# Swapping side chains on an antibody against uL24

A tyrosine in a loop marks the site on this target, the large ribosomal subunit protein uL24 from TACK group archaea. A serine sits beside it, with arginines and lysines nearby. The binder is an antibody Fv.

Target: MGRGDGSGQGRALSAHLSDELSSEYGIRSLRVRVGDVVKVMRGSYKGVEGRVLRVYPKEGRLAIEGLNRQNSRGESVPIKVHASKVMLIRLNLEDKLRREKLESLKSRASGTGEGETHG

Starting design: VH: QVQLQQSGAELMKPGASVKISCKSTGYSFTSLDMEWIKQRPGHGLEWIGEIIPRFGIINYNEKFKGKATFTADTSSNTAYMQLSSLTFEDSAVYYCAREMDYGDDETMAYWGQGTSVTVSS VL: DIVMTQSPSSLSASLGGRVTITCKASQDVGDFLGWYQHRPGKGPRLLIHYASQLLPGIPSRFSGGGSGRDYSFNISNLEPEDIATYYCLQRLDKGTFGGGTKLEIK

Predicted starting complex, target first:
């Protein structure tokens, strides 16, 4: 089983949260989901923001809306970006279980026990 | 199958400017994304920067900001690098290179033959 | 800035032999590291990407390994065509080549 900076084998692919999200939920990283919005922080595409269209856990990579190129056959393929190069800036909260987990984390960070959903 | 053909050698005087071309041809040509590399005798390879025209991206190694300028001309399938205010330290072989069309780690799979620039008084 | 320290700067080996080249990064580069061959009179050629993966058509006598900050490159069963200078390149952020290793075969 490979372990690295977000590549290799594993059940989940995580990325660092923005400072705003990290303060809100009291955590530094989170499993990436389709529909999350990320900002590319390193590499050739630094500064690009977009919605996650697909997660490739075995590769440690993400497909980001608007980041694609044509291959040698003229087909549009994603420019996959490694999760270690991106930062989560907005979370998809459509999944109830994810929402409940995040509310629990937020309550723990604030000490109120109050539930709250953030998009 | 991608081929990169660079312009010929240049003999230049200090203070001048030079523009190196890199023409992209081949089966899979669909963009003018280009990396630029310097090889000065005795100093190995240095990454100068890259241009990604589709996204309006130009990334420079900080060392070469103000020295190098990248452009691309889609009508001629040619990328350009201009070096300004030439000094003796700009004497080198300059390469253009491209990432793999379907690669996933931004490595440089296709290389031009190199363009020698000699700066002398 | 990410600095790549490549060792040794030069080496000499016999045909059929084996050599090892190393690169140490100033910070974790997450396997975003390639190995390049630059033969005299030719343009550089990518041999290995993502630290350990050979490109199609590259002989298996070339290999790469390591992770984090410490990476290695090996050539076994040396052939005359392997006379070249070898470079590592990190691509986690922008790009930094190692200083290069000039290989001669005696």
């Amino acid at each position: 089983m490979g372990r690295g900076d977000g590549s290799g084998q594993g059940r989940a692919l995580s990325a660092h949260l923005s400072d705003e999200l990290s303060s809100e939920y009291g955590i530094r990283s989170l499993r990436v989901r389709v529909g999350d919005v990320v900002k590319v922080m390193r590499g050739s595409y630094k500064g690009v923001e977009g919605r996650v269209l697909r997660v490739y856990p075995k590769e440690g990579r993400l497909a980001i809306e608007g980041l694609n190129r044509q291959n040698s056959r003229g087909e549009s393929v994603p420019i996959k970006v490694h999760a270690s190069k991106v930062m989560l800036i907005r979370l998809n909260l459509e999944d109830k279980l994810r929402r409940e987990k995040l509310e629990s984390l937020k309550s723990r960070a604030s000490g109120t026990g109050e539930g709250e959903t953030h998009g | 199958q991608v081929q990169l053909q660079q312009s010929g050698a240049e003999l230049m005087k200090p203070g001048a400017s030079v523009k190196i071309s890199c023409k992209s041809t081949g089966y899979s040509f669909t963009s003018l994304d280009m990396e630029w590399i310097k090889q000065r005798p005795g100093h190995g390879l240095e990454w100068i920067g890259e241009i990604i025209p589709r996204f309006g991206i130009i990334n420079y190694n900080e060392k070469f900001k103000g020295k190098a300028t990248f452009t691309a001309d889609t009508s001629s399938n040619t990328a350009y690098m201009q070096l300004s205010s030439l000094t003796f330290e700009d004497s080198a072989v300059y390469y253009c290179a491209r990432e793999m069309d379907y690669g996933d780690d931004e490595t440089m799979a296709y290389w031009g033959q190199g363009t020698s620039v000699t700066v002398s008084s | 800035d990410i600095v790549m320290t490549q060792s040794p700067s030069s080496l000499s080996a016999s045909l059929g032999g084996r050599v090892t080249i190393t690169c140490k990064a100033s910070q974790d580069v997450g396997d975003f590291l390639g190995w390049y061959q630059h033969r005299p009179g030719k343009g550089p050629r990518l041999l290995i990407h993502y630290a350990s993966q050979l490109l199609p058509g590259i002989p298996s006598r070339f290999s790469g390994g390591g992770s984090g900050r410490d990476y290695s490159f090996n050539i076994s069963n040396l052939e005359p065509e392997d006379i070249a200078t070898y470079y590592c390149l990190q691509r986690l952020d922008k790009g930094t080549f190692g200083g290069g290793t000039k290989l001669e075969i005696k």

Every structure and change in binding here is predicted, and none is measured. Residues labelled heavy or light belong to the binder, numbered sequentially along each chain.

## Round 1: light L92W

Q: Light L92, in CDR-L3, rests against target R42 and K85 and shares a backbone hydrogen bond with G43. Is L92W an upgrade over the starting design?

A: Yes, it is a predicted upgrade and becomes the running best. Tryptophan loses the hydrogen bond but keeps both packing partners and reaches target S84. Its broad ring probably suits the long arginine and lysine side chains.

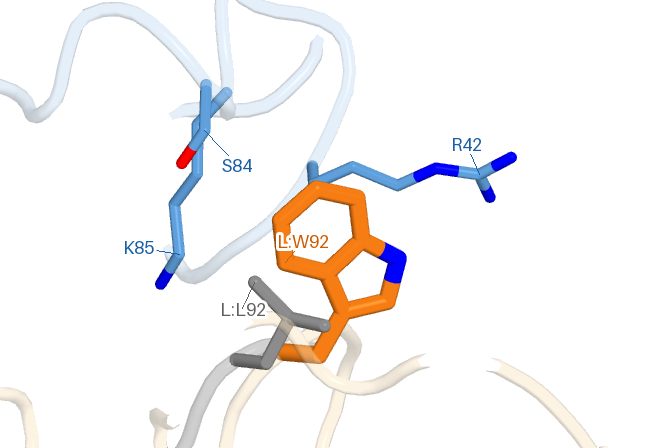
Light L92W near target R42, S84 and K85, with the old side chain gray, the new one orange and the target blue. In every panel, a dashed line is a polar contact in that particular model; the text counts only contacts that most of the models share.

## Round 2: heavy D33P/light G30F

Q: Heavy D33, in CDR-H1, grazes target Y45, while light G30, in CDR-L1, has no stable contact. Does D33P/G30F hold the target more firmly than the running best?

A: Yes, more firmly in the prediction, so both swaps carry forward. Proline only brushes target S44 and Y45, and phenylalanine finds no lasting partner. However, heavy S28 now hydrogen-bonds to the backbone of target Q70, and heavy S31 engages Y45 and R69. Proline may settle CDR-H1, though neither swap can be credited alone.

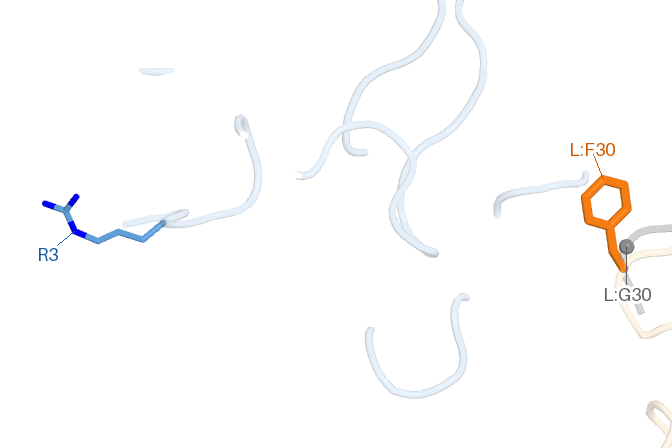
Light G30F with target R3.

## Round 3: heavy F29D/G103D

Q: Neither heavy F29 in CDR-H1 nor heavy G103 in CDR-H3 steadily touches the target. Which binds more strongly, F29D/G103D or the running best?

A: The running best is predicted to. Heavy D29 meets target R69 and heavy D103 meets K80, but D103 also lies near the acidic target E59, and heavy S28 loses its bond to Q70. Charge repulsion or a disturbed CDR-H1 could be responsible.

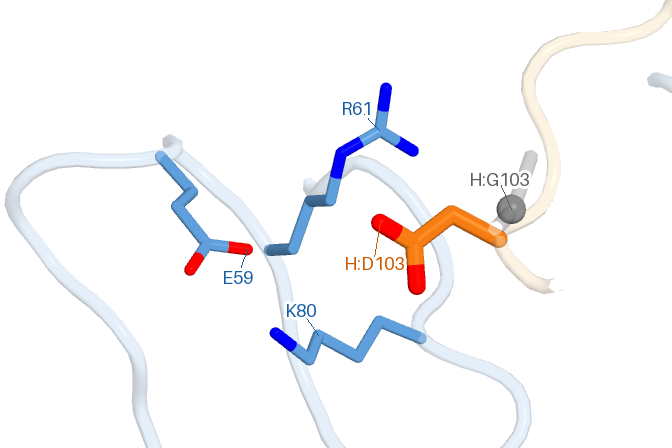
Heavy G103D with target E59, R61 and K80.

## Round 4: light F32W/D93L

Q: Light F32, in CDR-L1, lies against target H82 and K85. Light D93, in CDR-L3, forms a salt bridge with target R42 and a hydrogen bond to the G43 backbone. What does F32W/D93L do to the strength of the complex?

A: It greatly weakens the modelled complex. The new tryptophan keeps the same partners, but leucine merely grazes R42, and light W92 loses K85. Heavy D104 gains a salt bridge to K85, to little apparent benefit. Losing aspartate's polar bonds probably hurts, and the larger ring may crowd W92.

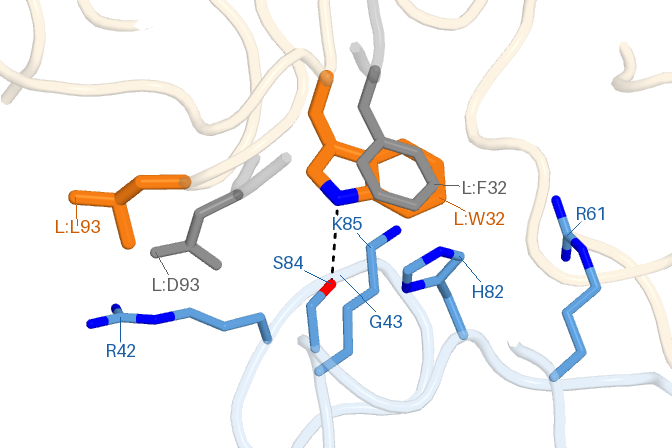
Light F32W/D93L with target R42, G43, H82 and K85.

## Round 5: heavy I52N/light W92E

Q: Heavy I52, in CDR-H2, covers target S44 and Y45, and light W92 covers R42 and K85. Should I52N/W92E bind worse than the running best?

A: Yes, it is predicted to bind far worse. The complex cannot be modelled with confidence, so contacts offer no explanation. Replacing hydrophobic packing with polar groups on both chains is a plausible cause, even though glutamate complements the nearby charges.

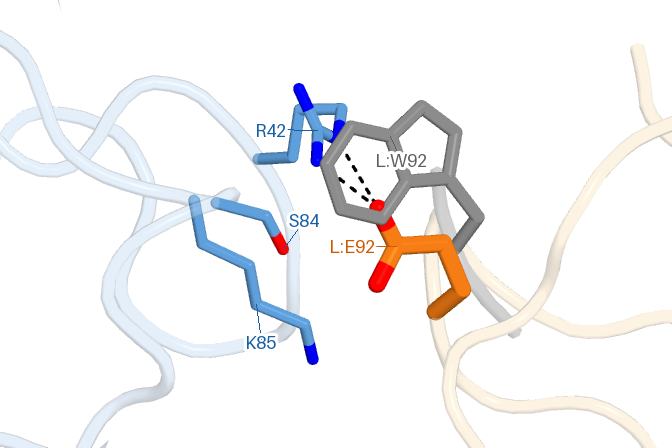
Light W92E with target R42, S84 and K85.

## Round 6: heavy R54T/I57F

Q: In CDR-H2, heavy R54 hydrogen-bonds to the backbone of target N68, and heavy I57 leans on Y45. Is R54T/I57F an upgrade?

A: No, it is a predicted downgrade. Phenylalanine keeps Y45 and adds target V48, but threonine loses contact, probably being too short. Heavy E106 and light R91 also lose their hydrogen bonds to target S44, suggesting a shifted fit.

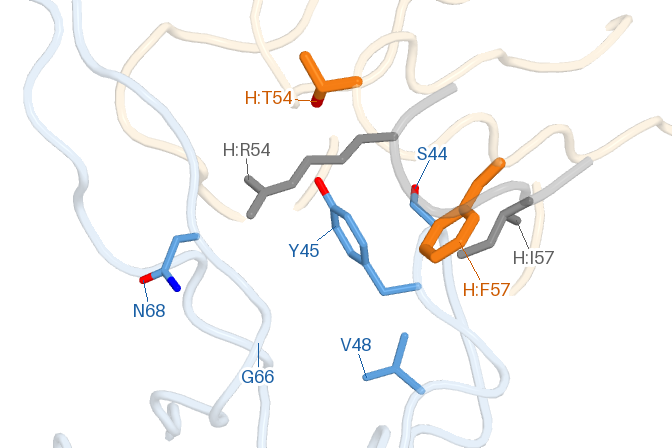
Heavy R54T/I57F with target S44, Y45, V48 and N68.

## Round 7: heavy L32P

Q: Heavy L32, in CDR-H1, packs against target R69. Does L32P leave the target more firmly bound?

A: No, less firmly in the model. Proline makes no stable contact, and heavy S28 loses its bond to target Q70. The small, rigid ring probably removes packing and alters the loop.

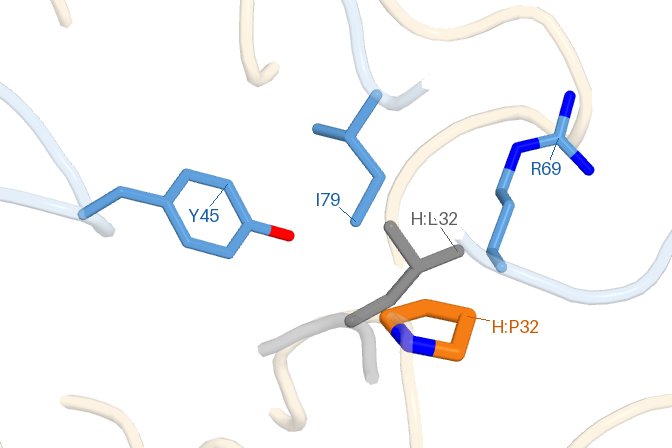
Heavy L32P with target Y45, R69 and I79.

## Round 8: heavy D101I/light W92V

Q: Heavy D101, in CDR-H3, holds target R69 by a salt bridge and a backbone hydrogen bond. Light W92 spans target R42 and K85. How does D101I/W92V rank against the running best?

A: The running best is expected to bind more strongly. Isoleucine keeps the backbone bond but cannot form the salt bridge. Valine regains the backbone bond to target G43 and keeps R42 but loses K85, while heavy E106 loses its bonds to S44. The missing charge and the smaller side chain may both contribute.

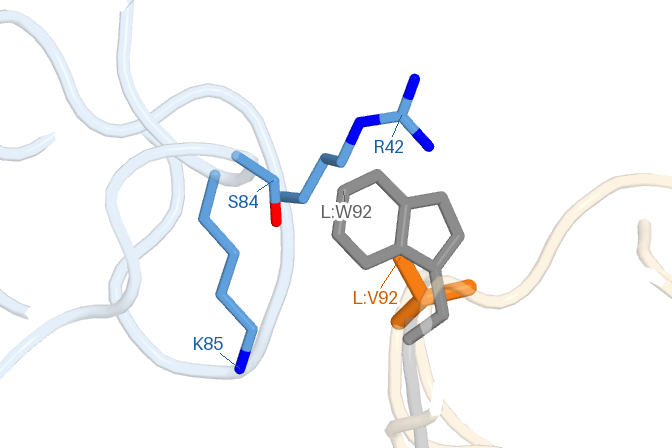
Light W92V with target R42, S84 and K85.

## Round 9: heavy M100P

Q: Heavy M100, in CDR-H3, makes no lasting target contact. What does M100P do to the complex?

A: Nothing notable is predicted, so the running best stays. Proline also sits clear of the target, which may explain the tolerance. Heavy D101 gains a hydrogen bond to the backbone of target S72 without evident benefit.

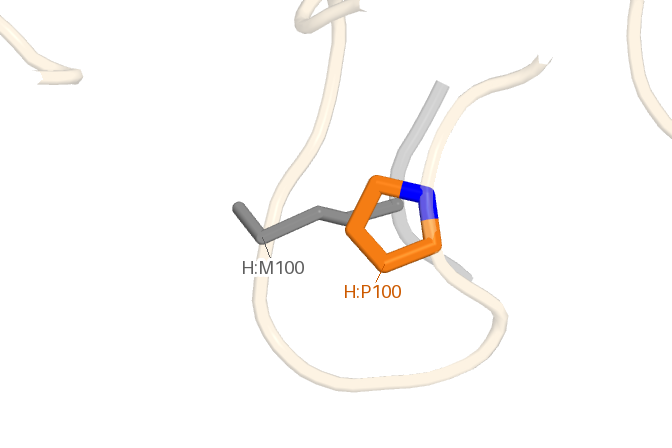
Heavy M100P, with no target residue close enough to draw.

## Round 10: heavy P33A/D104P

Q: Heavy P33 brushes target S44 and Y45, and heavy D104, in CDR-H3, brushes R61 and K80. Should P33A/D104P bind worse?

A: Yes, worse by prediction. Both new residues only skim the target, and heavy D101 loses its backbone bond to target R69. Moving proline between loops may change the shape of either.

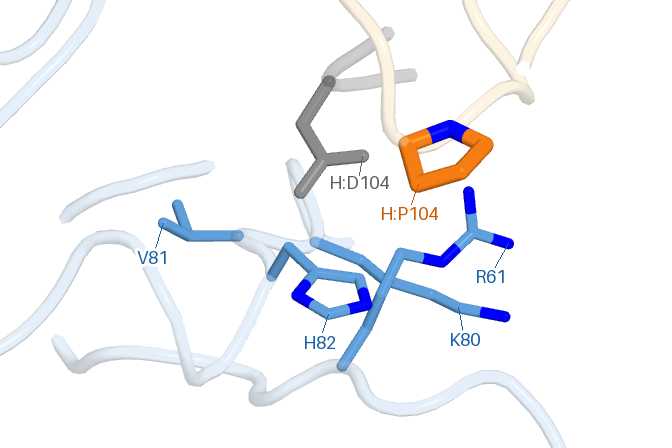
Heavy D104P with target R61, K80 and H82.

## Round 11: heavy S28P/light R91K

Q: Heavy S28, in CDR-H1, hydrogen-bonds to the target Q70 backbone, and light R91, in CDR-L3, to target S44. Is S28P/R91K an upgrade?

A: No, it is a predicted sideways move and is not kept. Lysine preserves the S44 bond, as another long donor might. Proline gives up the Q70 bond, so that bond alone seems unlikely to explain rounds 3 and 7.

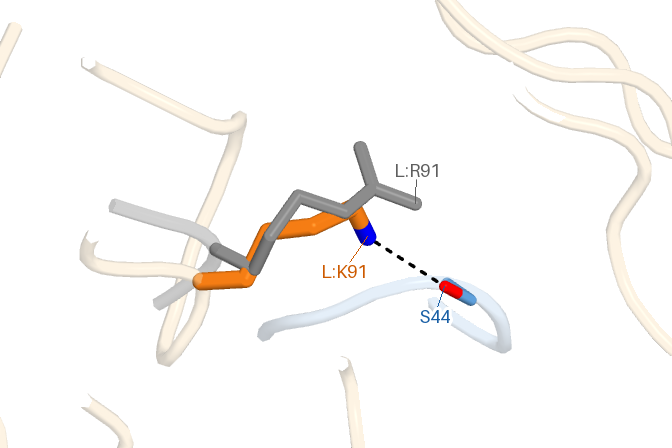
Light R91K with target S44.

## Round 12: heavy S31A

Q: Heavy S31, in CDR-H1, touches target R69, bonds to the N68 backbone and uses its own backbone to bond to Y45. Does S31A hold the target more firmly?

A: No, about as firmly in the model, and serine stays. Alanine loses only the N68 bond, while heavy Y27 gains contact with target N71. The hydroxyl appears dispensable.

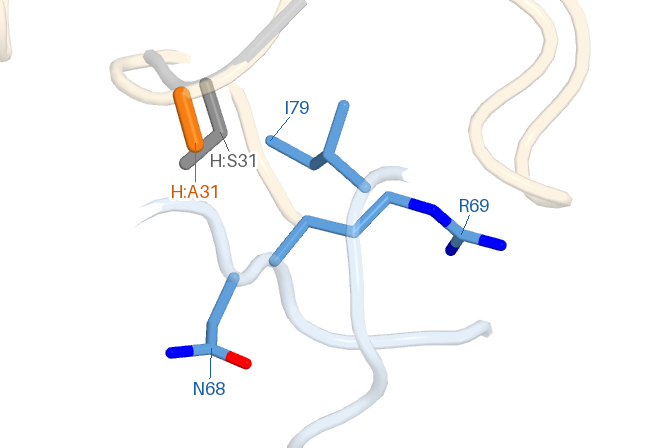
Heavy S31A with target N68, R69 and I79.

## Round 13: heavy D104W

Q: Heavy D104 makes only glancing contact with target R61 and K80. Which binds more strongly, D104W or the running best?

A: Neither; the predictions look equivalent, and aspartate stays. Tryptophan settles against R61, but extra packing at this edge apparently adds little.

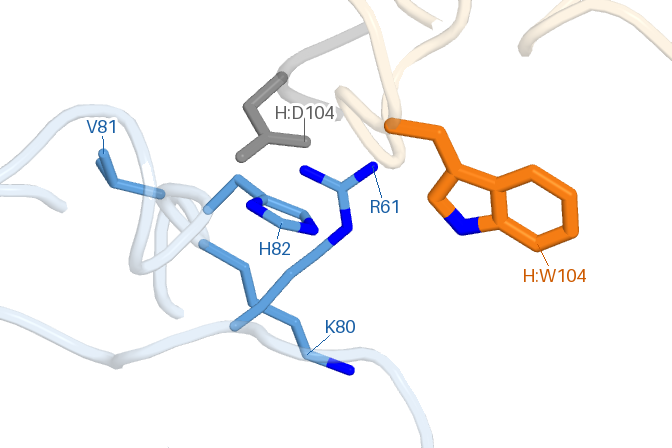
Heavy D104W with target R61, K80 and H82.

## Round 14: light D93A

Q: Light D93 pairs with target R42 and bonds to the G43 backbone. What does D93A do to the complex?

A: It weakens predicted binding. Alanine loses both bonds, and a new salt bridge from heavy D104 to target R69 does not compensate. This lone swap points to the carboxylate's value and supports the reading of round 4.

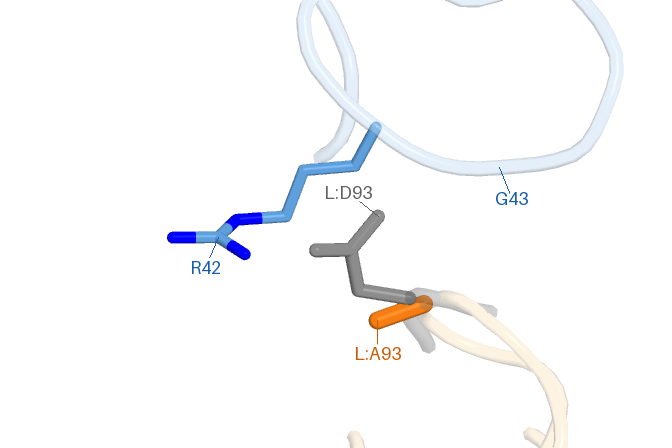
Light D93A with target R42 and G43.

## Round 15: heavy D104W/E106Y

Q: Heavy D104 skims target R61 and K80. Heavy E106, also in CDR-H3, hydrogen-bonds to the side chain and backbone of target S44 and forms a salt bridge with K85. Should D104W/E106Y bind worse?

A: Yes, it is expected to bind worse. Tryptophan engages R61 and K80, and tyrosine meets target Y45, but glutamate's bonds are gone. Since D104W alone is neutral, E106Y is the likely cause.

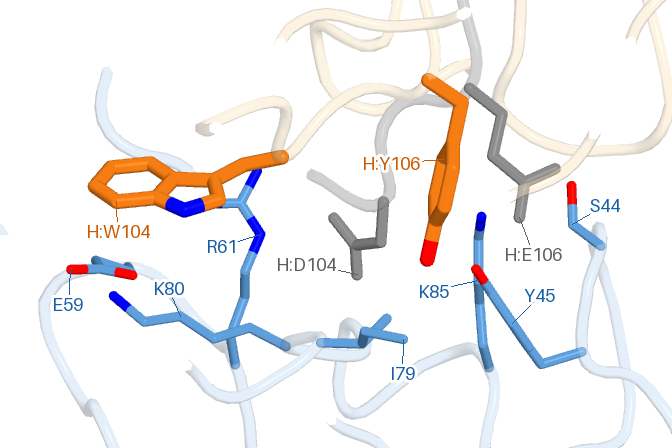
Heavy D104W/E106Y with target S44, Y45, R61, K80 and K85.

## Round 16: heavy L32M/Y102N

Q: Heavy L32 rests on target R69, which heavy Y102 in CDR-H3 only grazes. Is L32M/Y102N an upgrade?

A: No, the model shows a sideways move, and neither swap is kept. Methionine retains R69 and reaches target I79, while asparagine has no stable partner. Unlike proline, a flexible hydrophobic side chain seems able to replace leucine.

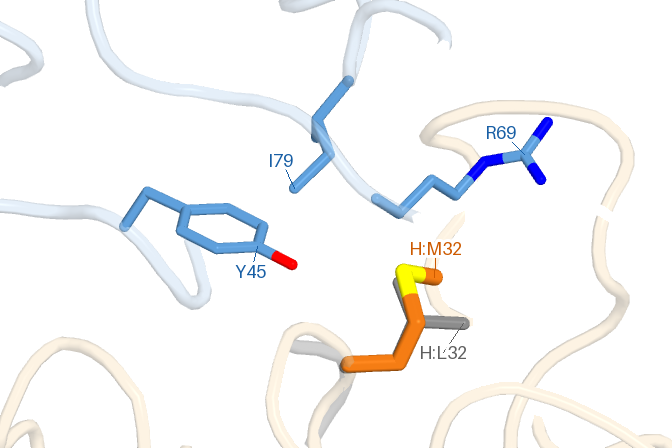
Heavy L32M with target Y45, R69 and I79.

## Round 17: heavy I52M/D104T

Q: Heavy I52 packs against target S44 and Y45, and heavy D104 brushes R61 and K80. Does I52M/D104T hold the target more firmly?

A: No, less firmly by prediction. Methionine keeps the same partners, and threonine gains a backbone bond to R61 and packing against target I79 and K80. The contacts do not explain the decline.

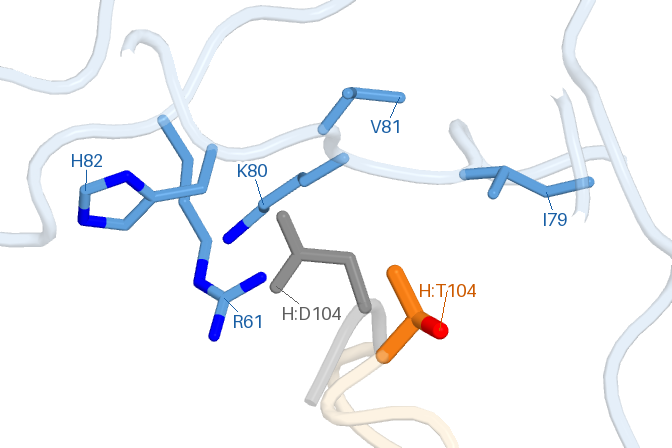
Heavy D104T with target R61, I79 and K80.

## The overall best

The best design comes from round 2 and carries light L92W, heavy D33P and light G30F. It is predicted to bind far better than the start, with moderate confidence in the modelled interface.

Final design: VH: QVQLQQSGAELMKPGASVKISCKSTGYSFTSLPMEWIKQRPGHGLEWIGEIIPRFGIINYNEKFKGKATFTADTSSNTAYMQLSSLTFEDSAVYYCAREMDYGDDETMAYWGQGTSVTVSS VL: DIVMTQSPSSLSASLGGRVTITCKASQDVFDFLGWYQHRPGKGPRLLIHYASQLLPGIPSRFSGGGSGRDYSFNISNLEPEDIATYYCLQRWDKGTFGGGTKLEIK

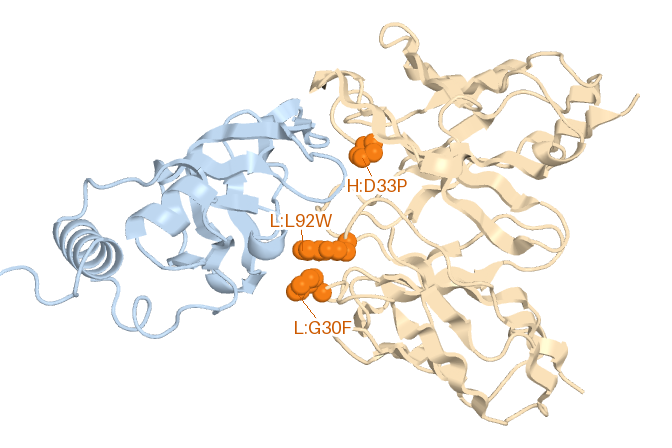
The final complex, with the target pale blue, the binder pale orange and the changed side chains as orange spheres.

## What this target wants

The predictions favor acids facing the target's basic residues: light D93 at R42, heavy E106 at K85 and, less certainly, heavy D101 at R69. They also favor aromatic packing, with light W92 across R42 and K85 and light F32 against H82 and K85.

In the model, target S44 takes hydrogen bonds from heavy E50, N59 and E106 and from a long donor at light 91. Target Y45 sits against hydrophobic heavy I52, F55 and I57, while heavy R54 reaches the N68 backbone. Leucine or methionine at heavy 32 suits target R69, and heavy P33 and light G30F are favored as a pair.

Heavy 28, 31, 100 and 102 tolerate the swaps tried, as heavy 104 tolerates tryptophan. The predictions advise against removing the acid at light 93 or heavy 106, or placing proline at heavy 32. On weaker evidence from paired swaps, they also discourage shrinking light W92, replacing heavy I52 and adding an acid near target E59.